# Editing a minibinder against head completion protein

Target, head completion protein: MKALFITLEELKRKSIIDGNVDTDKLIQFVEVAQDTYIQTQLGTVLYDKLQTDITSDSLTGNYSTLVNTYLKPMLIWFSQSEYMKYAAFQISNGGVFKHRSENSDSASLEEINNLVHQAKTTADFYTQRFLDYMDQNSELYPEYTANQDGGMYPERDQNMTGWVL

Starting binder: DDDDEVYEELTALMLKMLELVEKFLEVKRSGDGDEEEAKSLLQQISQIMQQLQQMMRDHDEENQ

In silico complex, binder last:
């Protein structure tokens, strides 16, 4: 079972009394954002390490800092961006809306697209903060550096070693 | 600890924003929806996004 970097289960239990909150839909967009933007930034080895730590309740130390300070902010804003893209799609030609005044729908689409851009810009800021942190602290995360060669030792780099420049 | 409490509150705001977006989509889907209500819902969604941005900036300053 995939572990999310945001602890949504506690909030879902707390919201049962309200009965109007669609936590399942929020979870879907968080999962998409984590898979699409966060997993690729971490690489497979570090991602699997964090998944294991979270599911076994052993996320501590530098890895807890990585998740809580650097990954969660990215995930929050990418999730919002993805949800706003969904809302924009629902208003546009691909949605389920009946034909309405095009002026009203165009204004709504413009506002939703502005929210997408705001969320994406904020997500990009936190992504850069994550990248800067990893650049300065890569020695703390050997699983991260193990992934950076697209398979640790690409064939072309090994062949280039034979040329000796 | 304090980080967990902040992210629980952030997630609650995301759920509220999701609820407002679903209400907005329902207004647009109905075909006879109130355009003033749709505009009000978009303004509320934008206000929640600004609230999330401010809360995260405040949290960032506390951790600096």
């Amino acid at each position: 079972m995939k572990a999310l970097f945001i602890t949504l289960e506690e909030l879902k239990r707390k919201s049962i009394i309200d009965g109007n909150v669609d936590t399942d839909k929020l979870i879907q967009f968080v999962e998409v954002a984590q898979d699409t933007y966060i997993q690729t930034q971490l690489g497979t080895v570090l991602y699997d390490k964090l998944q294991t730590d979270i599911t076994s309740d052993s996320l501590t130390g530098n890895y807890s800092t990585l998740v809580n300070t650097y990954l969660k902010p990215m995930l929050i804003w990418f999730s919002q961006s993805e949800y706003m893209k969904y809302a924009a799609f629902q208003i546009s030609n691909g949605g389920v809306f009946k034909h309405r005044s095009e002026n009203s729908d165009s204004a709504s689409l413009e506002e939703i697209n502005n929210l997408v851009h705001q969320a994406k810009t904020t997500a990009d800021f936190y992504t850069q903060r994550f990248l800067d942190y990893m650049d300065q602290n890569s020695e703390l995360y050997p699983e991260y550096t193990a992934n950076q060669d697209g398979g640790m030792y690409p064939e072309r780099d090994q062949n280039m070693t034979g040329w000796v420049l | 600890d304090d980080d967990d409490e902040v992210y629980e509150e952030l997630t609650a705001l995301m759920l509220k924003m999701l609820e407002l977006v679903e209400k907005f989509l329902e207004v647009k889907r109905s075909g006879d929806g109130d355009e003033e209500e749709a505009k009000s819902l978009l303004q509320q969604i934008s206000q929640i996004m600004q609230q999330l941005q401010q809360m995260m900036r405040d949290h960032d300053e506390e951790n600096q």

All structures and binding changes described here are computational predictions, not experimental observations.

## 1. L18R

What happens when arginine replaces the binder's L18, which lies in helix 1 against target D22, K25, L26 and Y83?

The edit is predicted to weaken binding greatly, so the starting design remains the running best. The model cannot place this variant reliably. A positive charge probably fits poorly beside the target's nonpolar L26 and positively charged K25.

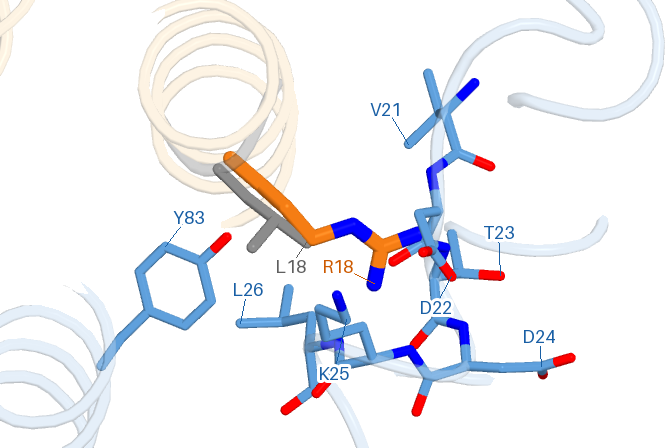
L18R overlaid on the earlier pose near target D22, K25, L26 and Y83, with the old side chain gray, the new one orange and target residues blue. Dashes in these pictures mark polar contacts in a single prediction; the text goes by what most predictions agree on, which may be fewer bonds.

## 2. L42I

In binder helix 2, L42 touches target S108, E111 and I112. How does its isomer, isoleucine, compare?

The result is a predicted loss, and leucine stays. I42 keeps target E111 and I112 but loses S108, while binder M49 picks up target A119. Branching closer to the backbone may fit this patch less well.

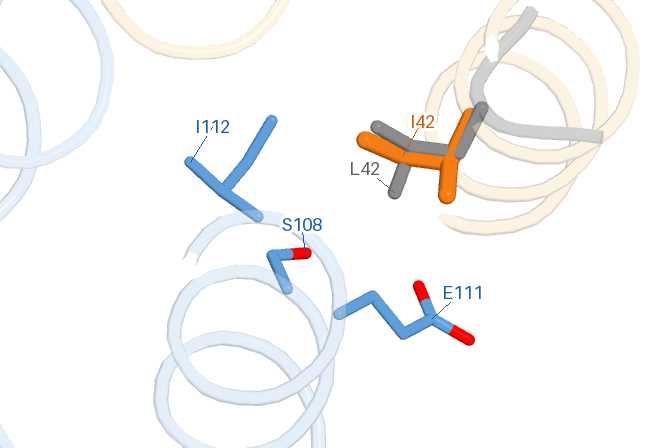
L42I beside target S108, E111 and I112.

## 3. E22A and L25H

In helix 1, binder E22 forms a salt bridge with target K25 and a hydrogen bond with Y83, while binder L25 rests against target A87, Q90 and F97. What do alanine and histidine do here?

This variant is far less likely to bind, by the model, and is dropped. No dependable bound structure emerges. Alanine cannot make either polar link, and histidine is more polar than leucine, so either edit could be responsible.

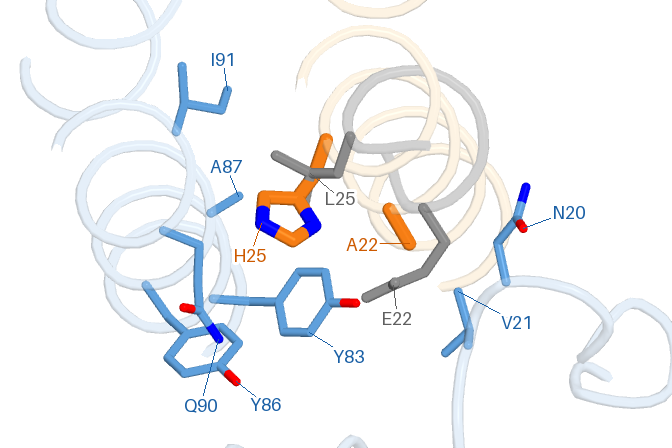
E22A and L25H with target Y83, A87, Q90 and I91.

## 4. M56A

Late in helix 2, binder M56 nestles among target P73, I76, W77 and Y126. What follows from changing it to alanine?

A large predicted loss follows, and methionine is kept. The model finds no convincing way to dock the variant. Alanine's single methyl group probably leaves this hydrophobic pocket unfilled.

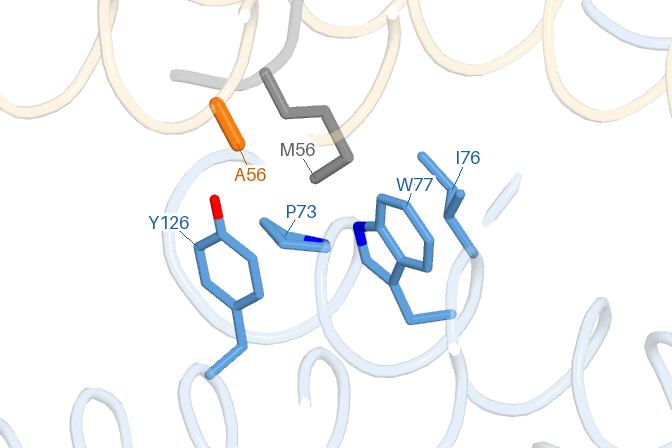
M56A among target P73, I76, W77 and Y126.

## 5. K28L and L52Q

Binder K28, late in helix 1, touches target F97, hydrogen-bonds to S104 and S108, and forms a salt bridge with D105. In helix 2, binder L52 leans on target W77. How do leucine at 28 and glutamine at 52 fare?

Together they are predicted to strengthen binding, and both enter the running best. L28 meets target I91, and its backbone hydrogen-bonds to target R100. Q52 keeps target W77 and adds a hydrogen bond to Q80. Several helix 1 contacts also shift. The new interactions may outweigh those lost, but neither edit can be credited alone.

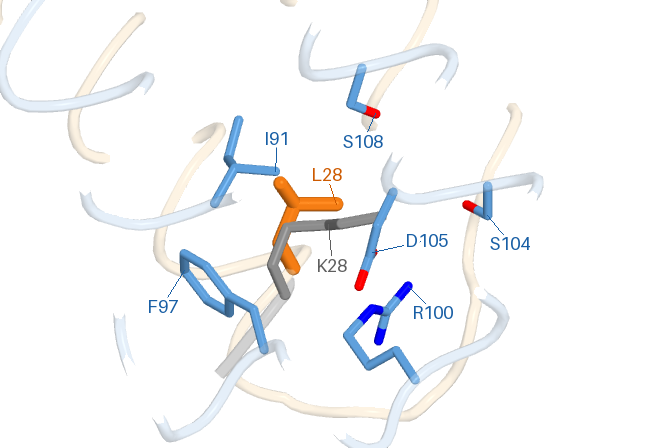
K28L with target I91, F97, R100, S104, D105 and S108.

## 6. L18F

Binder L18 now touches target L26 and Y83. What does phenylalanine do in its place?

The edit is predicted to be beneficial and is carried forward. F18 retains both contacts and also reaches target S79 and Q80. Taken with the arginine result, this suggests that the site has room for a large side chain but prefers a nonpolar one.

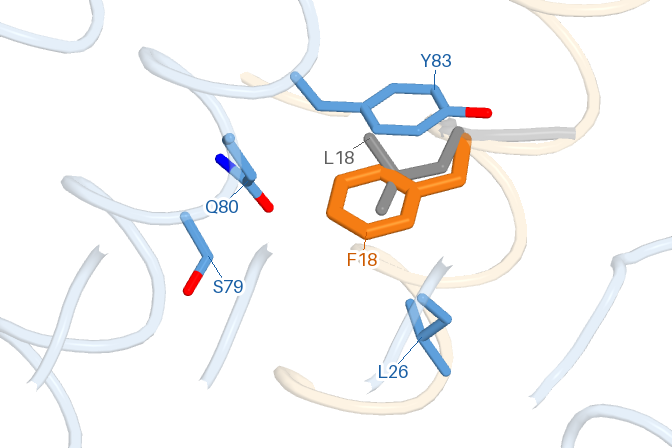
L18F beside target L26, S79, Q80 and Y83.

## 7. V21Y and I45V

Binder V21 in helix 1 contacts target Y83, and binder I45 in helix 2 contacts target L115. What if the first grows to tyrosine and the second shrinks to valine?

The pair is predicted to be strongly deleterious and is discarded. Y21 touches target Y83, M84, A87 and I112, whereas V45 only grazes M84 and L115. Binder F18 loses target S79, although binder F24 and D60 gain contacts. Crowding by tyrosine or a gap left by valine could be the cause, but the contacts do not settle it.

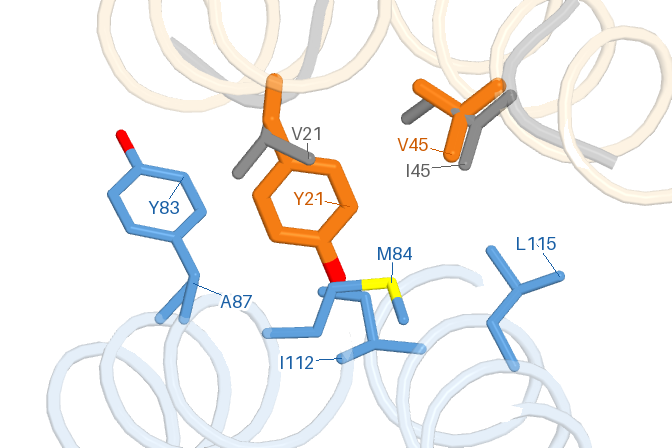
V21Y and I45V with target Y83, M84, A87, I112 and L115.

## 8. G31T and G33E

In the binder's loop, G31 brushes target H99 and R100, and the backbone of G33 hydrogen-bonds to target R100. What comes of substituting threonine and glutamate?

Predicted binding hardly changes, so both glycines stay. T31 makes no lasting target contact, and E33 lies against target R100 without a salt bridge. The loop seems to tolerate these side chains without profiting from them.

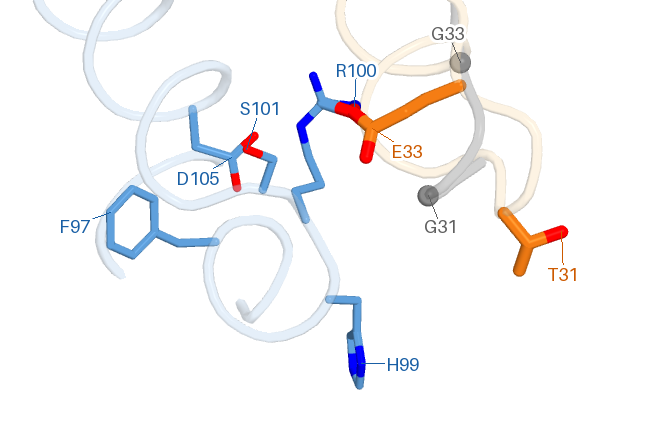
G31T and G33E near target F97, H99 and R100.

## 9. Y7H and L28W

Toward opposite ends of binder helix 1, Y7 touches target N68, T69 and P73, and L28 touches target I91. How do histidine and tryptophan compare?

The combination is predicted to be neutral and is not adopted. H7 contacts target N68 and K72 and hydrogen-bonds to the N68 backbone. W28 keeps target I91 and adds K98, with a backbone hydrogen bond. Both positions may be adaptable, or the two effects may cancel.

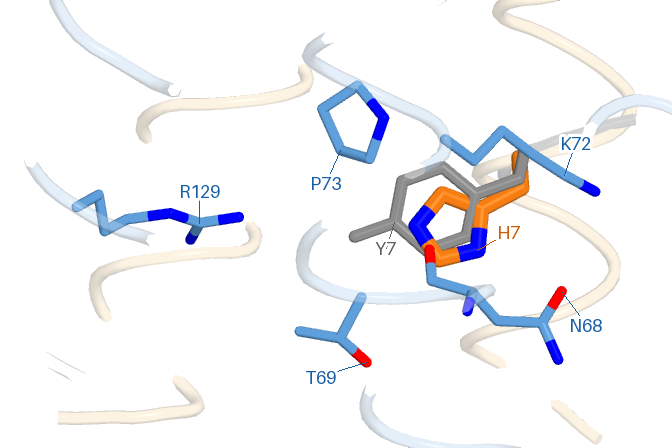
Y7H beside target N68, T69, K72 and P73.

## 10. M56F

In the running best, M56 sits against target P73, W77 and Y126. What does an aromatic ring change?

By the model, the variant is about as likely to bind, and methionine remains. F56 touches the same residues. Given the loss predicted for alanine, the pocket appears to need hydrophobic bulk more than one exact shape.

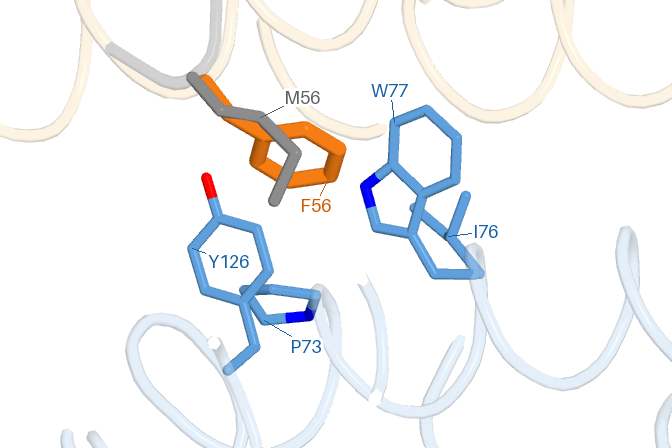
M56F among target P73, I76, W77 and Y126.

## 11. A12T

Binder A12, in helix 1, touches target K14. What is the effect of threonine, with its hydroxyl group?

There is no clear predicted gain or loss, and alanine stays. T12 hydrogen-bonds to target K14, and binder L28 picks up target F97. The new bond may merely replace one that the lysine makes with water.

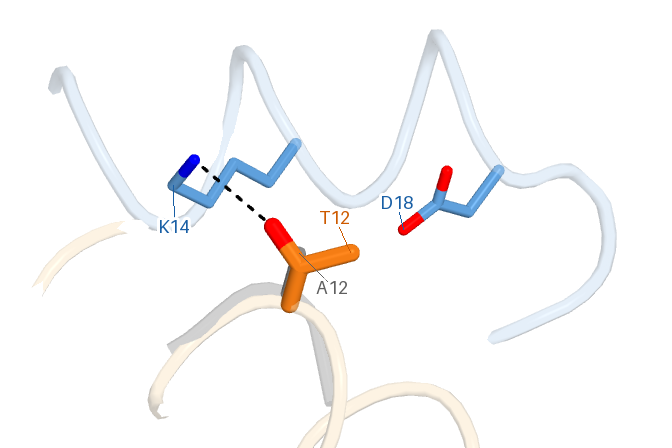
A12T near target K14 and D18.

## 12. L10M

In helix 1, binder L10 makes only glancing contact with target I76. How does the longer methionine fare?

The edit is predicted to be neutral and is left out. M10 does settle against target I76, but the cost of restraining a flexible side chain may offset that contact.

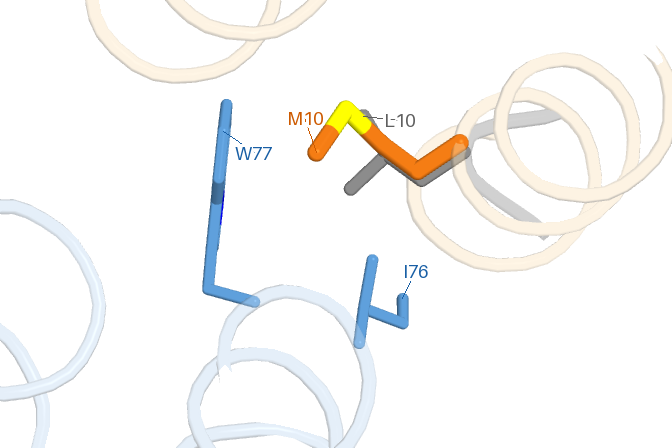
L10M beside target I76 and W77.

## 13. E19K and L25I

Binder E19 touches target V21 and sits near the similarly charged D18. Further along helix 1, binder L25 contacts target A87 and Q90. What happens with lysine at 19 and isoleucine at 25?

Predicted binding stays level, and neither edit is kept. K19 removes the like-charge pairing but scarcely reaches the target, while I25 meets target Y86, A87 and F97. The repulsion may be minor, and the two ways of packing comparable.

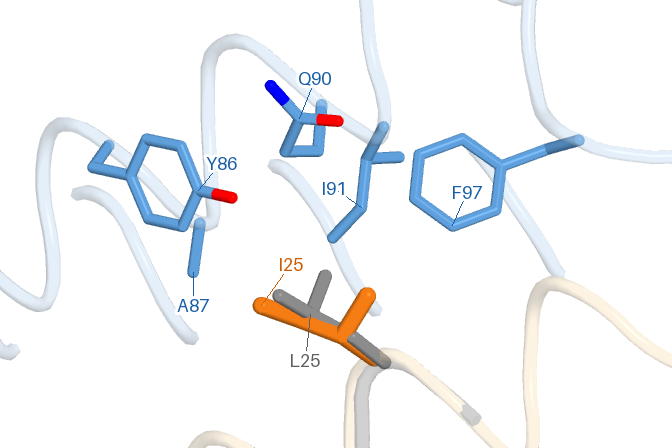
L25I with target Y86, A87, Q90, I91 and F97.

## 14. Q52M

Binder Q52 rests on target W77 and hydrogen-bonds to Q80. What results from using methionine, which is similar in length but nonpolar?

This is a predicted gain, and the variant becomes the running best. M52 lies against both target residues. In helix 1, binder T11, M14 and V21 gain contacts while Y7 and F18 lose some. Methionine probably keeps glutamine's reach without the cost of stripping water from an amide.

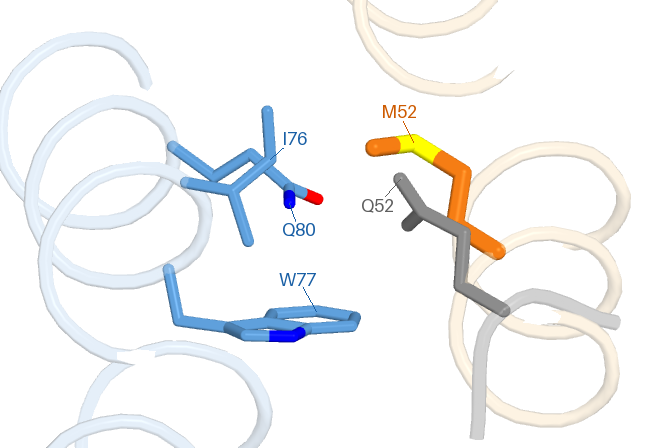
Q52M beside target I76, W77 and Q80.

## 15. L15I and L28K

In helix 1, binder L15 touches target L26, and binder L28 touches target I91, V96 and R100. What if 15 becomes isoleucine and 28 returns to lysine?

The model predicts essentially unchanged binding, so both leucines stay. I15 shifts to target L11, and K28 regains its salt bridge with target D105 and hydrogen bond with S108. Position 28 may work through either polar or nonpolar contacts, though the accompanying edit leaves this uncertain.

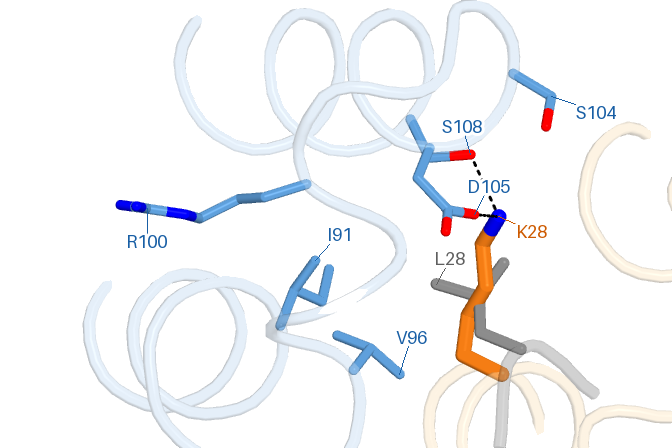
L28K with target I91, V96, R100, D105 and S108.

## 16. Q53I

In helix 2, binder Q53 contacts target W77 and hydrogen-bonds to T122. How does isoleucine compare?

The swap is predicted to be neutral, and glutamine is retained. I53 touches target W77 and Q118, but the hydrogen bond disappears and binder I45 loses target L115. These changes plausibly balance.

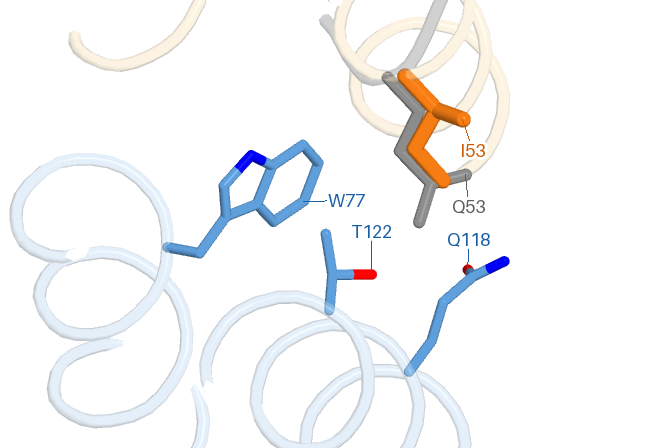
Q53I beside target W77, Q118 and T122.

## What the predictions favor

The best design overall is variant 14, which differs from the start by L18F, K28L and L52M. By the model, it is far more likely to bind than the starting binder.

Final binder: DDDDEVYEELTALMLKMFELVEKFLEVLRSGDGDEEEAKSLLQQISQIMQQMQQMMRDHDEENQ

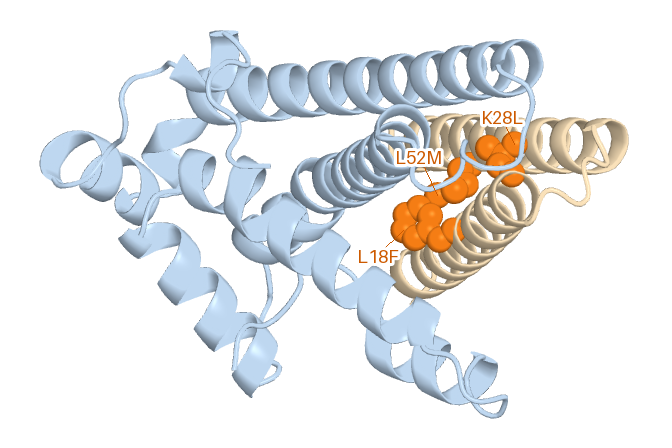
The final complex, with the target pale blue, the binder pale orange and the side chains changed by L18F, K28L and L52M as orange spheres.

The predictions favor a largely hydrophobic face spanning both binder helices. Its best-supported features are phenylalanine at 18 against target L26, Q80 and Y83, methionine at 52 across target W77 and Q80, and methionine or phenylalanine at 56 among target P73, W77 and Y126. Binder 42 prefers leucine to isoleucine, while 28 appears more accommodating.

In the modelled complex, polar links border this face: binder E22 with target K25 and Y83, and binder D60 with target Y126 and R129. Their individual contributions are untested.

The predictions argue against arginine at binder 18, alanine at 56, and the pairs E22A with L25H and V21Y with I45V. Extra contacts at binder 10, 12 or the loop bring no clear predicted gain. This target appears to reward well-fitted nonpolar side chains around its W77 and Y83 most of all.